Mutating a nanobody against an Smr/MutS family protein

A tryptophan, the only one in the target sequence, marked one end of the site studied here. The target was an Smr/MutS family protein from Oscillospiraceae, possibly a single domain of it, and the binder was a nanobody. All structures and outcomes below came from computer prediction, and none was tested by experiment.

Target: MRFKREGPVAVVDLHGVYEREARMLLEGWLNQAPEEVQELRVIHGYQRGTVLRDMVREEFAHPRVAVVLPSLNPGETRLLLRNPGKEKRTGPQTHGKKRGR

Starting nanobody: QVQLQESGGGLVQAGGSLRLSCAASGSTSLIEVTGWYRQAPGKQRELVAVIFDETTGYADSVKGRFTISRDNAKNTVYLQMDSLRPEDTAVYYCNARLKGPLPIDYWGQGTQVTVSS

The predicted pose of the binder on its target:
């Protein structure tokens, strides 16, 4: 699976990843997502089962996710992200987190 | 084929630290997702930490205390475990999944971590 970023849009390909791993990776990525990223496109597939799709579209919740939109591609879901604002957890003032990112 | 070998387990006092290593050999360029699982006596094996590319994820029970990392030059994934608690006592297993149309899992043999109070 791959994580790629092109400006304000990031893409993650999670097809073939077990649901529990995918949920944990999505949460981890969103916890550290740069403020400038406005959309995460999640590739989850649909033909070999819908467990990932259903998790992403119906079960997954995270403070950075404002809107969950199905894509025209049934194996993809778009997560529109909200800015974290001024909160200490992920605010702009912490952009250079202790790991130097 | 991939072979995984864990090391770094042992007995440690509560509040202490250990670093687990998972060294991979064989067709390691195909490894896509690597994770650490643990199994305490009488419990089901649970996912503790996962790494895929540069993204990491953690179980709630270990967030802020455990850190997964990878050294691609050494084909080794680490689990740094800090502020250890007795409830972290378990056999820790490394798991690697290969990229490709069929997800194939490889498991290490496990390393025992025992945290005494």
């Amino acid at each position: 699976m791959r994580f790629k970023r092109e400006g304000p849009v990031a893409v993650v390909d999670l097809h073939g990843v077990y649901e529990r791993e995918a949920r944990m990776l999505l949460e981890g990525w969103l916890n550290q997502a740069p403020e400038e990223v406005q959309e995460l496109r999640v590739i989850h597939g649909y033909q070999r089962g819908t467990v990932l799709r259903d998790m992403v579209r119906e079960e997954f919740a995270h403070p950075r996710v404002a809107v969950v939109l199905p894509s025209l591609n049934p194996g993809e879901t778009r997560l529109l992200l909200r800015n974290p604002g001024k909160e200490k957890r992920t605010g702009p003032q912490t952009h250079g987190k202790k790991r130097g990112r | 084929q991939v072979q995984l070998q864990e090391s770094g387990g042992g007995l440690v006092q509560a509040g202490g630290s250990l670093r687990l290593s998972c060294a991979a050999s064989g067709s390691t360029s195909l490894i896509e997702v690597t994770g650490w699982y643990r199994q305490a006596p009488g419990k089901q094996r649970e996912l503790v930490a996962v790494i895929f590319d540069e993204t990491t994820g953690y179980a709630d029970s270990v967030k802020g205390r455990f850190t997964i990392s990878r050294d691609n030059a050494k084909n080794t994934v680490y689990l740094q475990m800090d502020s250890l608690r007795p409830e972290d006592t378990a056999v820790y297993y490394c798991n690697a999944r290969l990229k490709g149309p069929l997800p194939i899992d490889y498991w290490g043999q496990g390393t025992q971590v025992t945290v005494s109070s």

Residues are numbered sequentially along each chain, not by an antibody scheme. The target's tryptophan, W29, belonged to a helical stretch that also presented R20, E21, M24, L25, E27 and G28. Nearby lay the N-terminal M1, R2 and F3, and a loop holding G16, V17 and Y18. Each mutation was made in the baseline, meaning the best nanobody up to that point.

Variant 1. E32D shortened an acidic CDR1 residue that only grazed the target's M1. Predicted affinity was maintained, and the baseline stood. D32 formed a salt bridge with the target's R2, but such bridges often gain little because both charges must give up water.

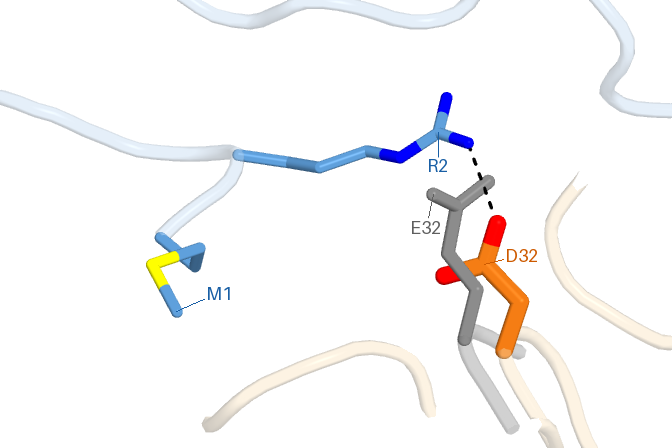
E32D beside target M1 and R2, with the old side chain gray, the new one orange and target residues blue, as in all close-ups. The close-ups each come from a single predicted structure, whose polar contacts are dashed; the text goes by what most predictions agree on, which may be fewer bonds.

Variant 2. A59S added a hydroxyl to a CDR2 residue at the fringe of the target's M24. Its modelled binding was indistinguishable from that of the baseline, which was retained. S59 remained just as marginal, and a new contact between the binder's P103 and the target's Y18 brought no evident benefit.

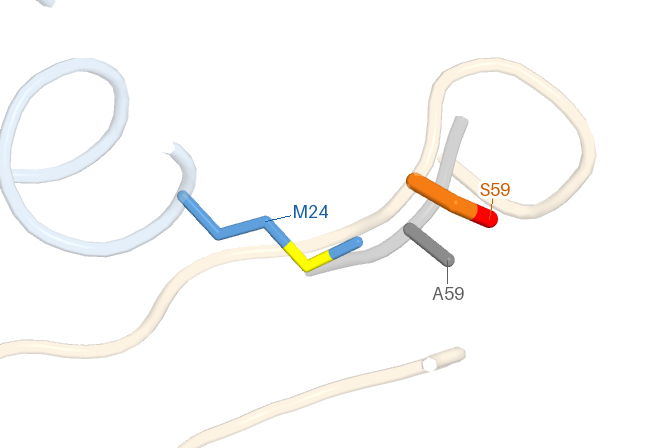
A59S with target M24.

Variant 3. R97L replaced a CDR3 arginine that lay against the target's Y18 and formed a salt bridge with its E21. The mutant likely ranked alongside the baseline as a binder and was not adopted. L97 met the target's V17 instead, while the binder's P103 reached G16. These contacts may have offset the lost charge pair.

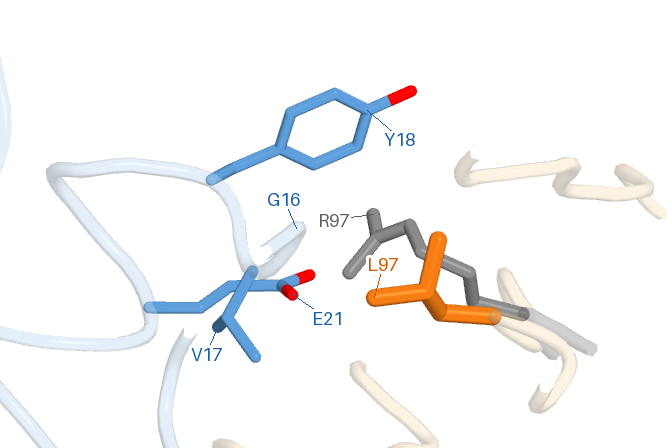
R97L with target G16, V17, Y18 and E21.

Variant 4. F52Y put a hydroxyl on a CDR2 ring that touched the target's M1, R2, F3 and L25. The variant was predicted to associate about as readily as the baseline, so F52 stayed. Y52 kept M1 and L25 but traded R2 and F3 for V17, apparently an even exchange.

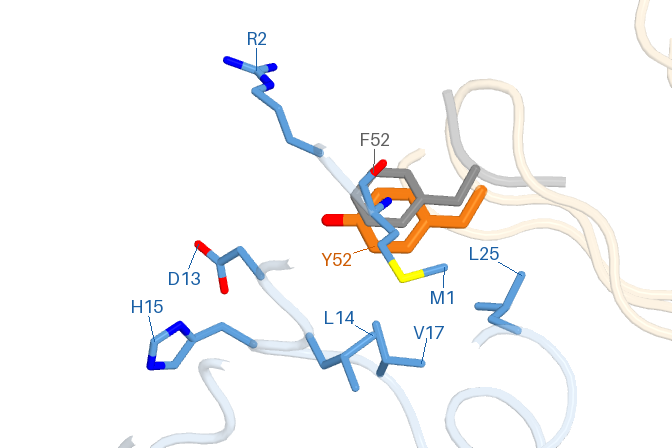
F52Y among target M1, R2, D13, L14, H15, V17 and L25.

Variant 5. V50A trimmed a CDR2 valine that rested on the target's M24 and L25. Carrying it, the nanobody was predicted to bind far worse and was set aside. No reliable bound arrangement emerged, so new contacts could not be read. Alanine was probably too small to cover this hydrophobic patch of the helix.

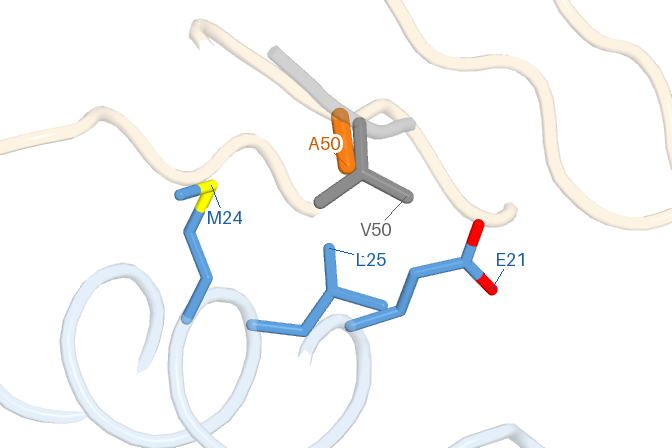
V50A with target E21, M24 and L25.

Variant 6. F52M exchanged the ring lying against the target's M1, R2, F3 and L25 for an unbranched side chain. Predicted affinity increased greatly, and this became the baseline. M52 retained R2, F3 and L25 and let go of M1. Since it gained no partner, the likely explanation was fit: flexible methionine may have settled between the N-terminus and the helix more comfortably than either aromatic ring.

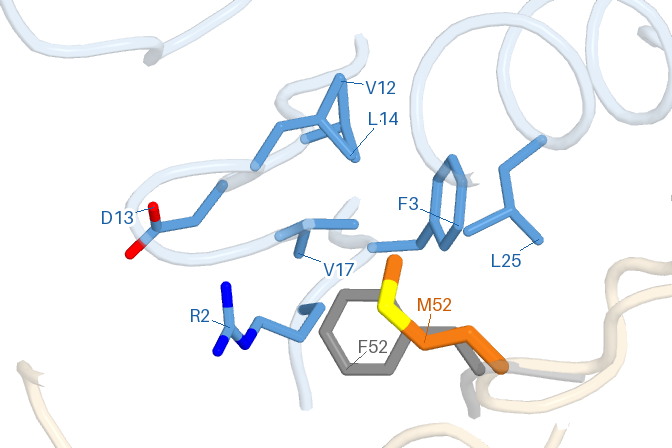
F52M among target R2, F3, V12, D13, L14, V17 and L25.

Variant 7. D53G removed a CDR2 side chain from a residue that touched the target's M1 and F3 and hydrogen-bonded to the backbone of R2 and F3. Computed binding matched the baseline's, and D53 was kept. G53 made no lasting contact with the target. The hydrogen bonds may have been worth little more than those the same groups could make with water.

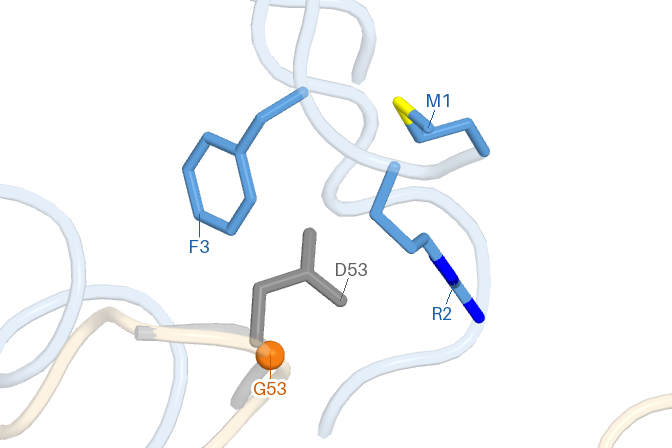
D53G with target M1, R2 and F3.

Variant 8. Y58E placed an acid where a CDR2 tyrosine brushed the target's M24. The mutant likely ranked level with the baseline and was not carried forward. E58 was equally peripheral. Elsewhere, the binder's D105 gained packing against the target's Y18 and its K63 lost a salt bridge to the target's E27, with no apparent net effect.

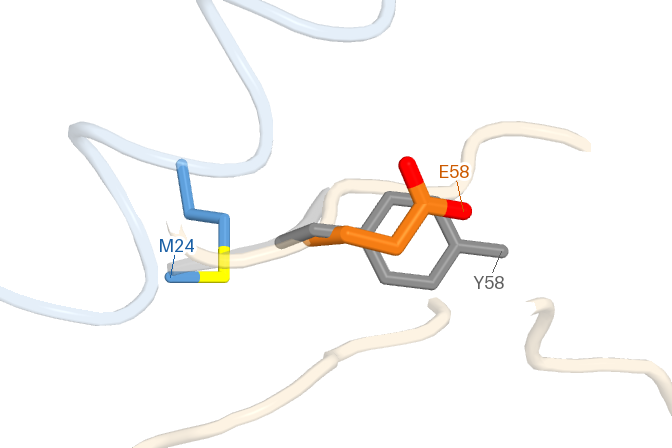
Y58E with target M24.

Variant 9. G57L introduced a bulky side chain at a CDR2 glycine in faint contact with the target's M24. The variant was predicted to associate far less readily, leaving the baseline unchanged. Its position on the target could not be modelled with confidence. Leucine may have crowded the helix, or the binder may have needed a backbone shape that glycine adopts most easily.

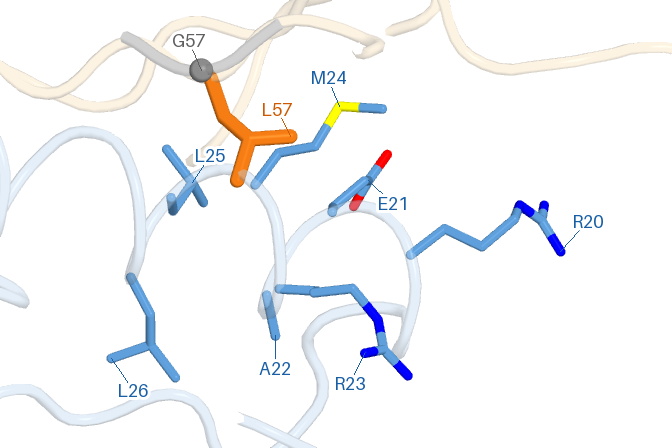
G57L, laid onto the baseline's pose, with target R20 through L26.

Variant 10. L102M altered a CDR3 residue with no persistent target contact. The nanobody was expected to bind like the baseline, which stayed in place. M102 also failed to engage the target, which probably explained the tolerance. The binder's D105 gained packing against the target's Y18, while its R97 lost a hydrogen bond to the backbone of the target's G16.

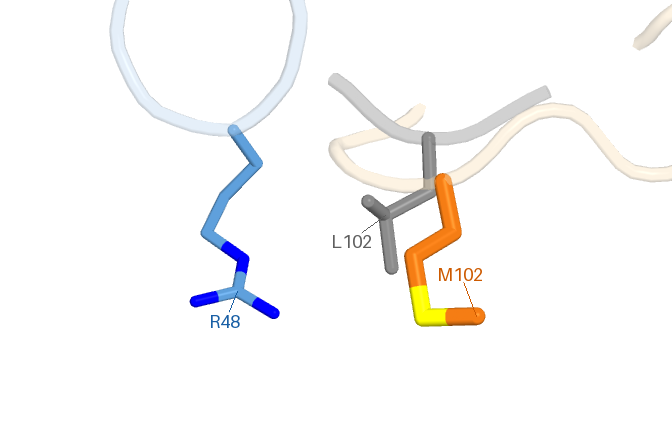
L102M with target R48.

Variant 11. G57S gave the glycine skimming the target's M24 a small polar side chain. Predicted affinity decreased sharply, and glycine was retained. S57 lay against M24 and even hydrogen-bonded to its backbone, so the contacts did not explain the loss. As with leucine, tight space or backbone strain may have been responsible.

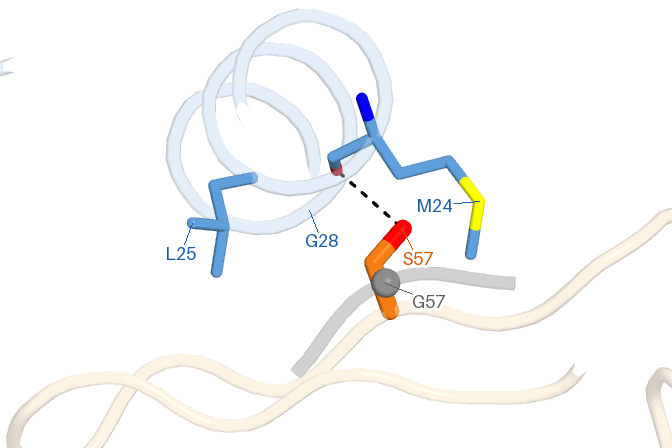
G57S with target M24, L25 and G28.

Variant 12. R97V replaced the arginine that, in this baseline, hydrogen-bonded to the target's G16 backbone, leaned on Y18 and paired with E21. Modelled binding was inferior, and R97 stayed. V97 kept only Y18. The binder's V33 gained contact with the target's V17 and E21, and its D53 with R2, while its K63 lost the bridge to E27. Leucine had given up the E21 pairing without penalty in an earlier baseline, so valine's shorter reach or β-branching may have mattered more than the missing charge.

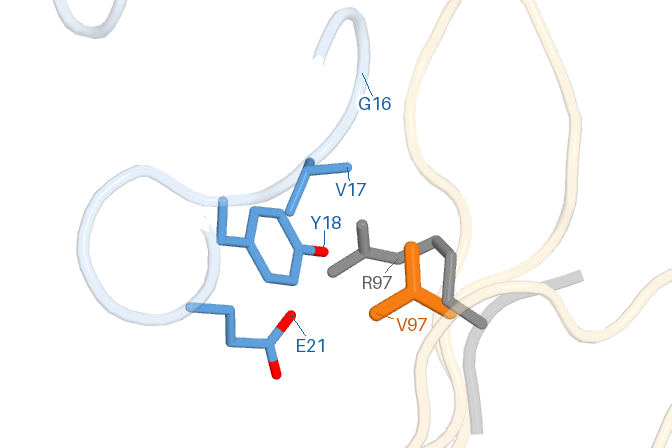
R97V with target G16, V17, Y18 and E21.

Variant 13. D53S shortened the residue that touched the target's M1 and F3 and bonded to the R2 and F3 backbone. The mutant likely ranked with the baseline and did not replace it. S53 kept only the packing against F3, and the binder's D105 settled against the target's Y18. Like glycine, serine suggested that those hydrogen bonds were dispensable.

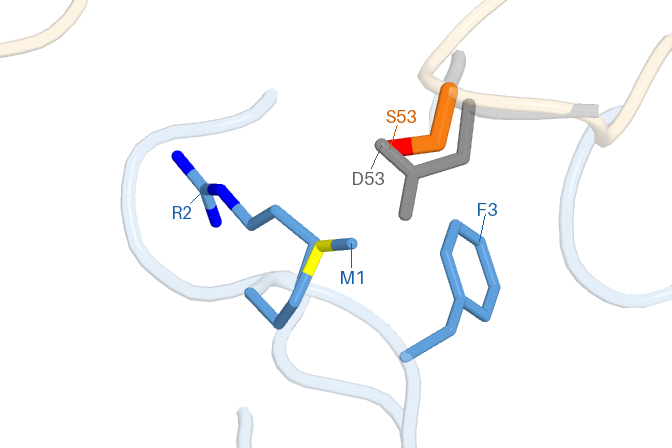
D53S with target M1, R2 and F3.

Variant 14. V33I added a carbon to a CDR1 valine that scarcely reached the target's E21. The variant was predicted to associate more readily and became the baseline, now carrying V33I + F52M. I33 rested against the target's V17. The larger hydrophobic side chain probably filled space that valine had left open.

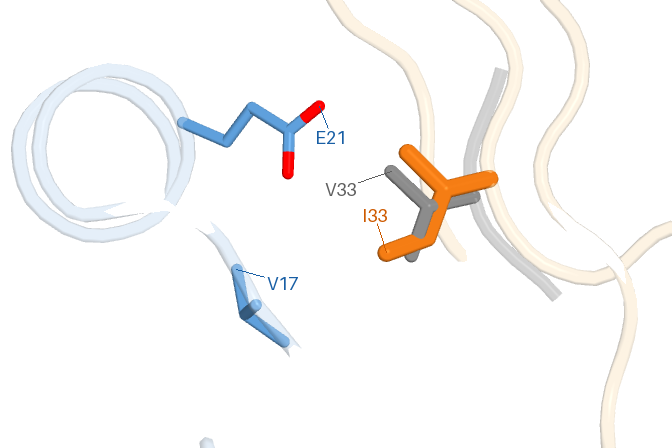
V33I with target V17 and E21.

Variant 15. G57M placed a long, flexible side chain at the glycine bordering the target's M24. The nanobody was predicted to bind far worse, and the mutation was dropped. No dependable complex was obtained. Small, branched and flexible replacements had all fared badly, which pointed to a need for glycine itself.

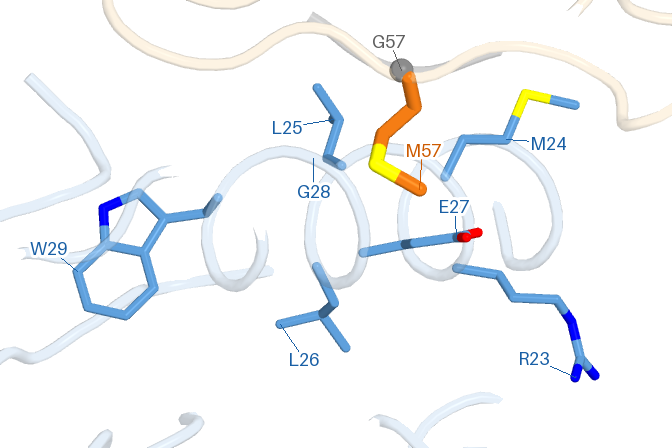
G57M, laid onto the baseline's pose, with target R23 through W29.

Variant 16. I33M swapped the isoleucine resting on the target's V17 for an unbranched residue. Predicted affinity was maintained, so I33 remained. M33 leaned on the target's E21 instead, and hydrogen bonds from the binder's D53 to the F3 backbone and from its D105 to Y18 disappeared. Hydrophobic bulk beyond that of valine seemed to count for more than the particular partner.

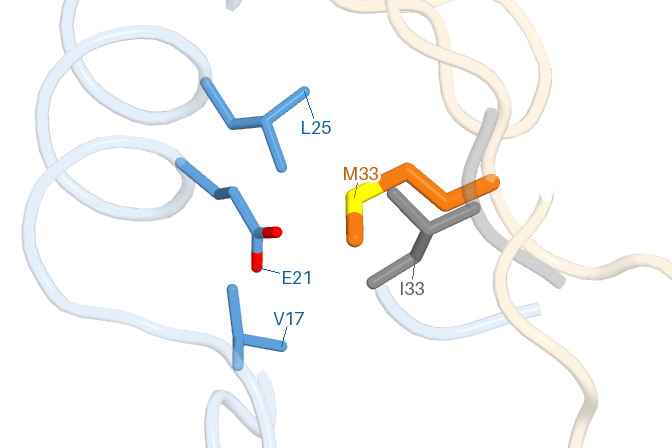
I33M with target V17, E21 and L25.

Variant 17. A59D brought a charge to the alanine at the margin of the target's M24. Its computed binding could not be distinguished from that of the baseline, which was kept. D59 made fuller contact with M24, but a carboxylate presumably had little to offer a nonpolar side chain.

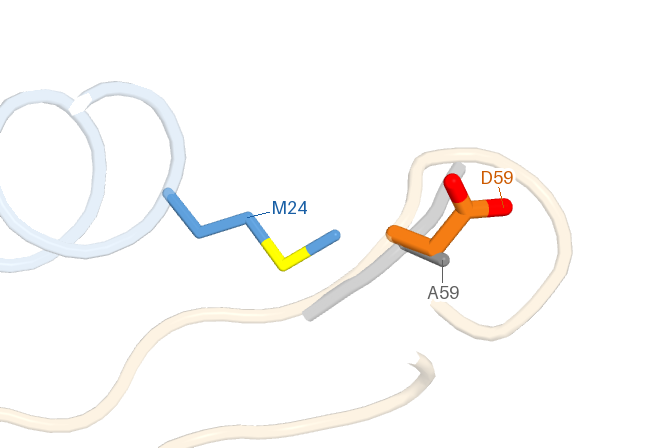
A59D with target M24.

Variant 18. T55P changed a CDR2 threonine nestled against the target's F3, L25 and W29. The mutant likely ranked far below the baseline and was discarded. P55 kept F3 and W29 but lost L25, and the binder's M52 exchanged the target's F3 for L14. Proline restricts the backbone and lacks an amide hydrogen, so it may have reshaped the loop and disturbed both residues.

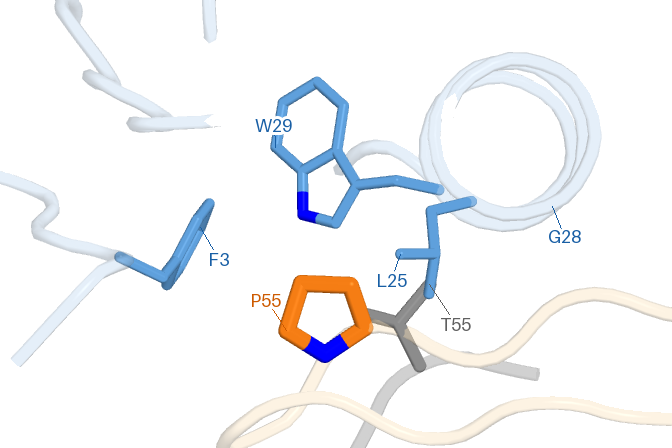
T55P with target F3, L25, G28 and W29.

Variant 19. Y58K put a positive charge in place of the tyrosine that brushed the target's M24. The variant was predicted to associate as readily as the baseline, which again stood. K58 hardly engaged M24 either. Tolerance of both charges suggested that this side chain lay largely outside the interface.

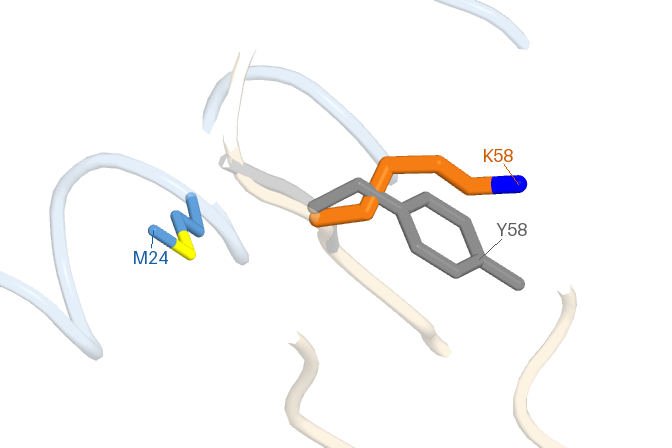
Y58K with target M24.

The best design overall was V33I + F52M. It was predicted to bind far better than the starting nanobody, and its interface was modelled with confidence.

Final nanobody: QVQLQESGGGLVQAGGSLRLSCAASGSTSLIEITGWYRQAPGKQRELVAVIMDETTGYADSVKGRFTISRDNAKNTVYLQMDSLRPEDTAVYYCNARLKGPLPIDYWGQGTQVTVSS

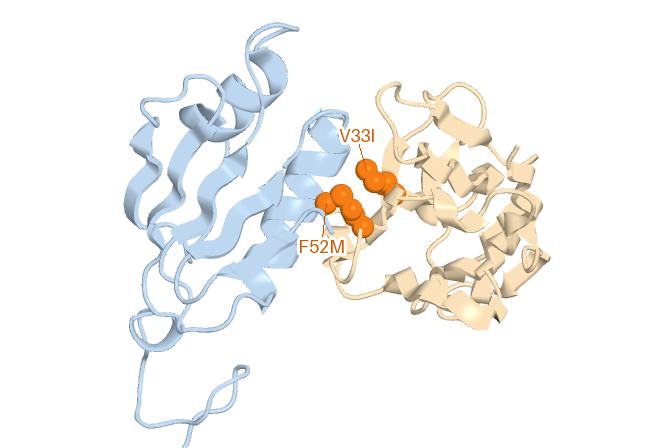
The whole final complex, with the target pale blue, the binder pale orange and the side chains changed by V33I + F52M as orange spheres.

For this target, the predictions favored a close hydrophobic fit over M24, L25, F3 and W29, supplied mainly by CDR2. On the binder, they favored valine over alanine at 50, against M24 and L25; flexible methionine over an aromatic ring at 52, against F3 and L25; and threonine over proline at 55, beside W29. Position 57 called for glycine. At 33, near the target's V17 and E21, isoleucine improved on valine, and methionine did about as well. The framework's L47 also covered the helix but was never varied.

Polar contacts appeared more negotiable. The binder's R97 lay against the target's Y18 and paired with E21, yet leucine was tolerated there in the starting design. Binder positions 32, 53, 58, 59 and 102 accepted every substitution tried, and an added salt bridge or hydrogen bond was no guarantee of better predicted binding. The changes the predictions argued against were valine at 97 and, most strongly, shrinking V50, putting proline at 55 or adding a side chain at 57.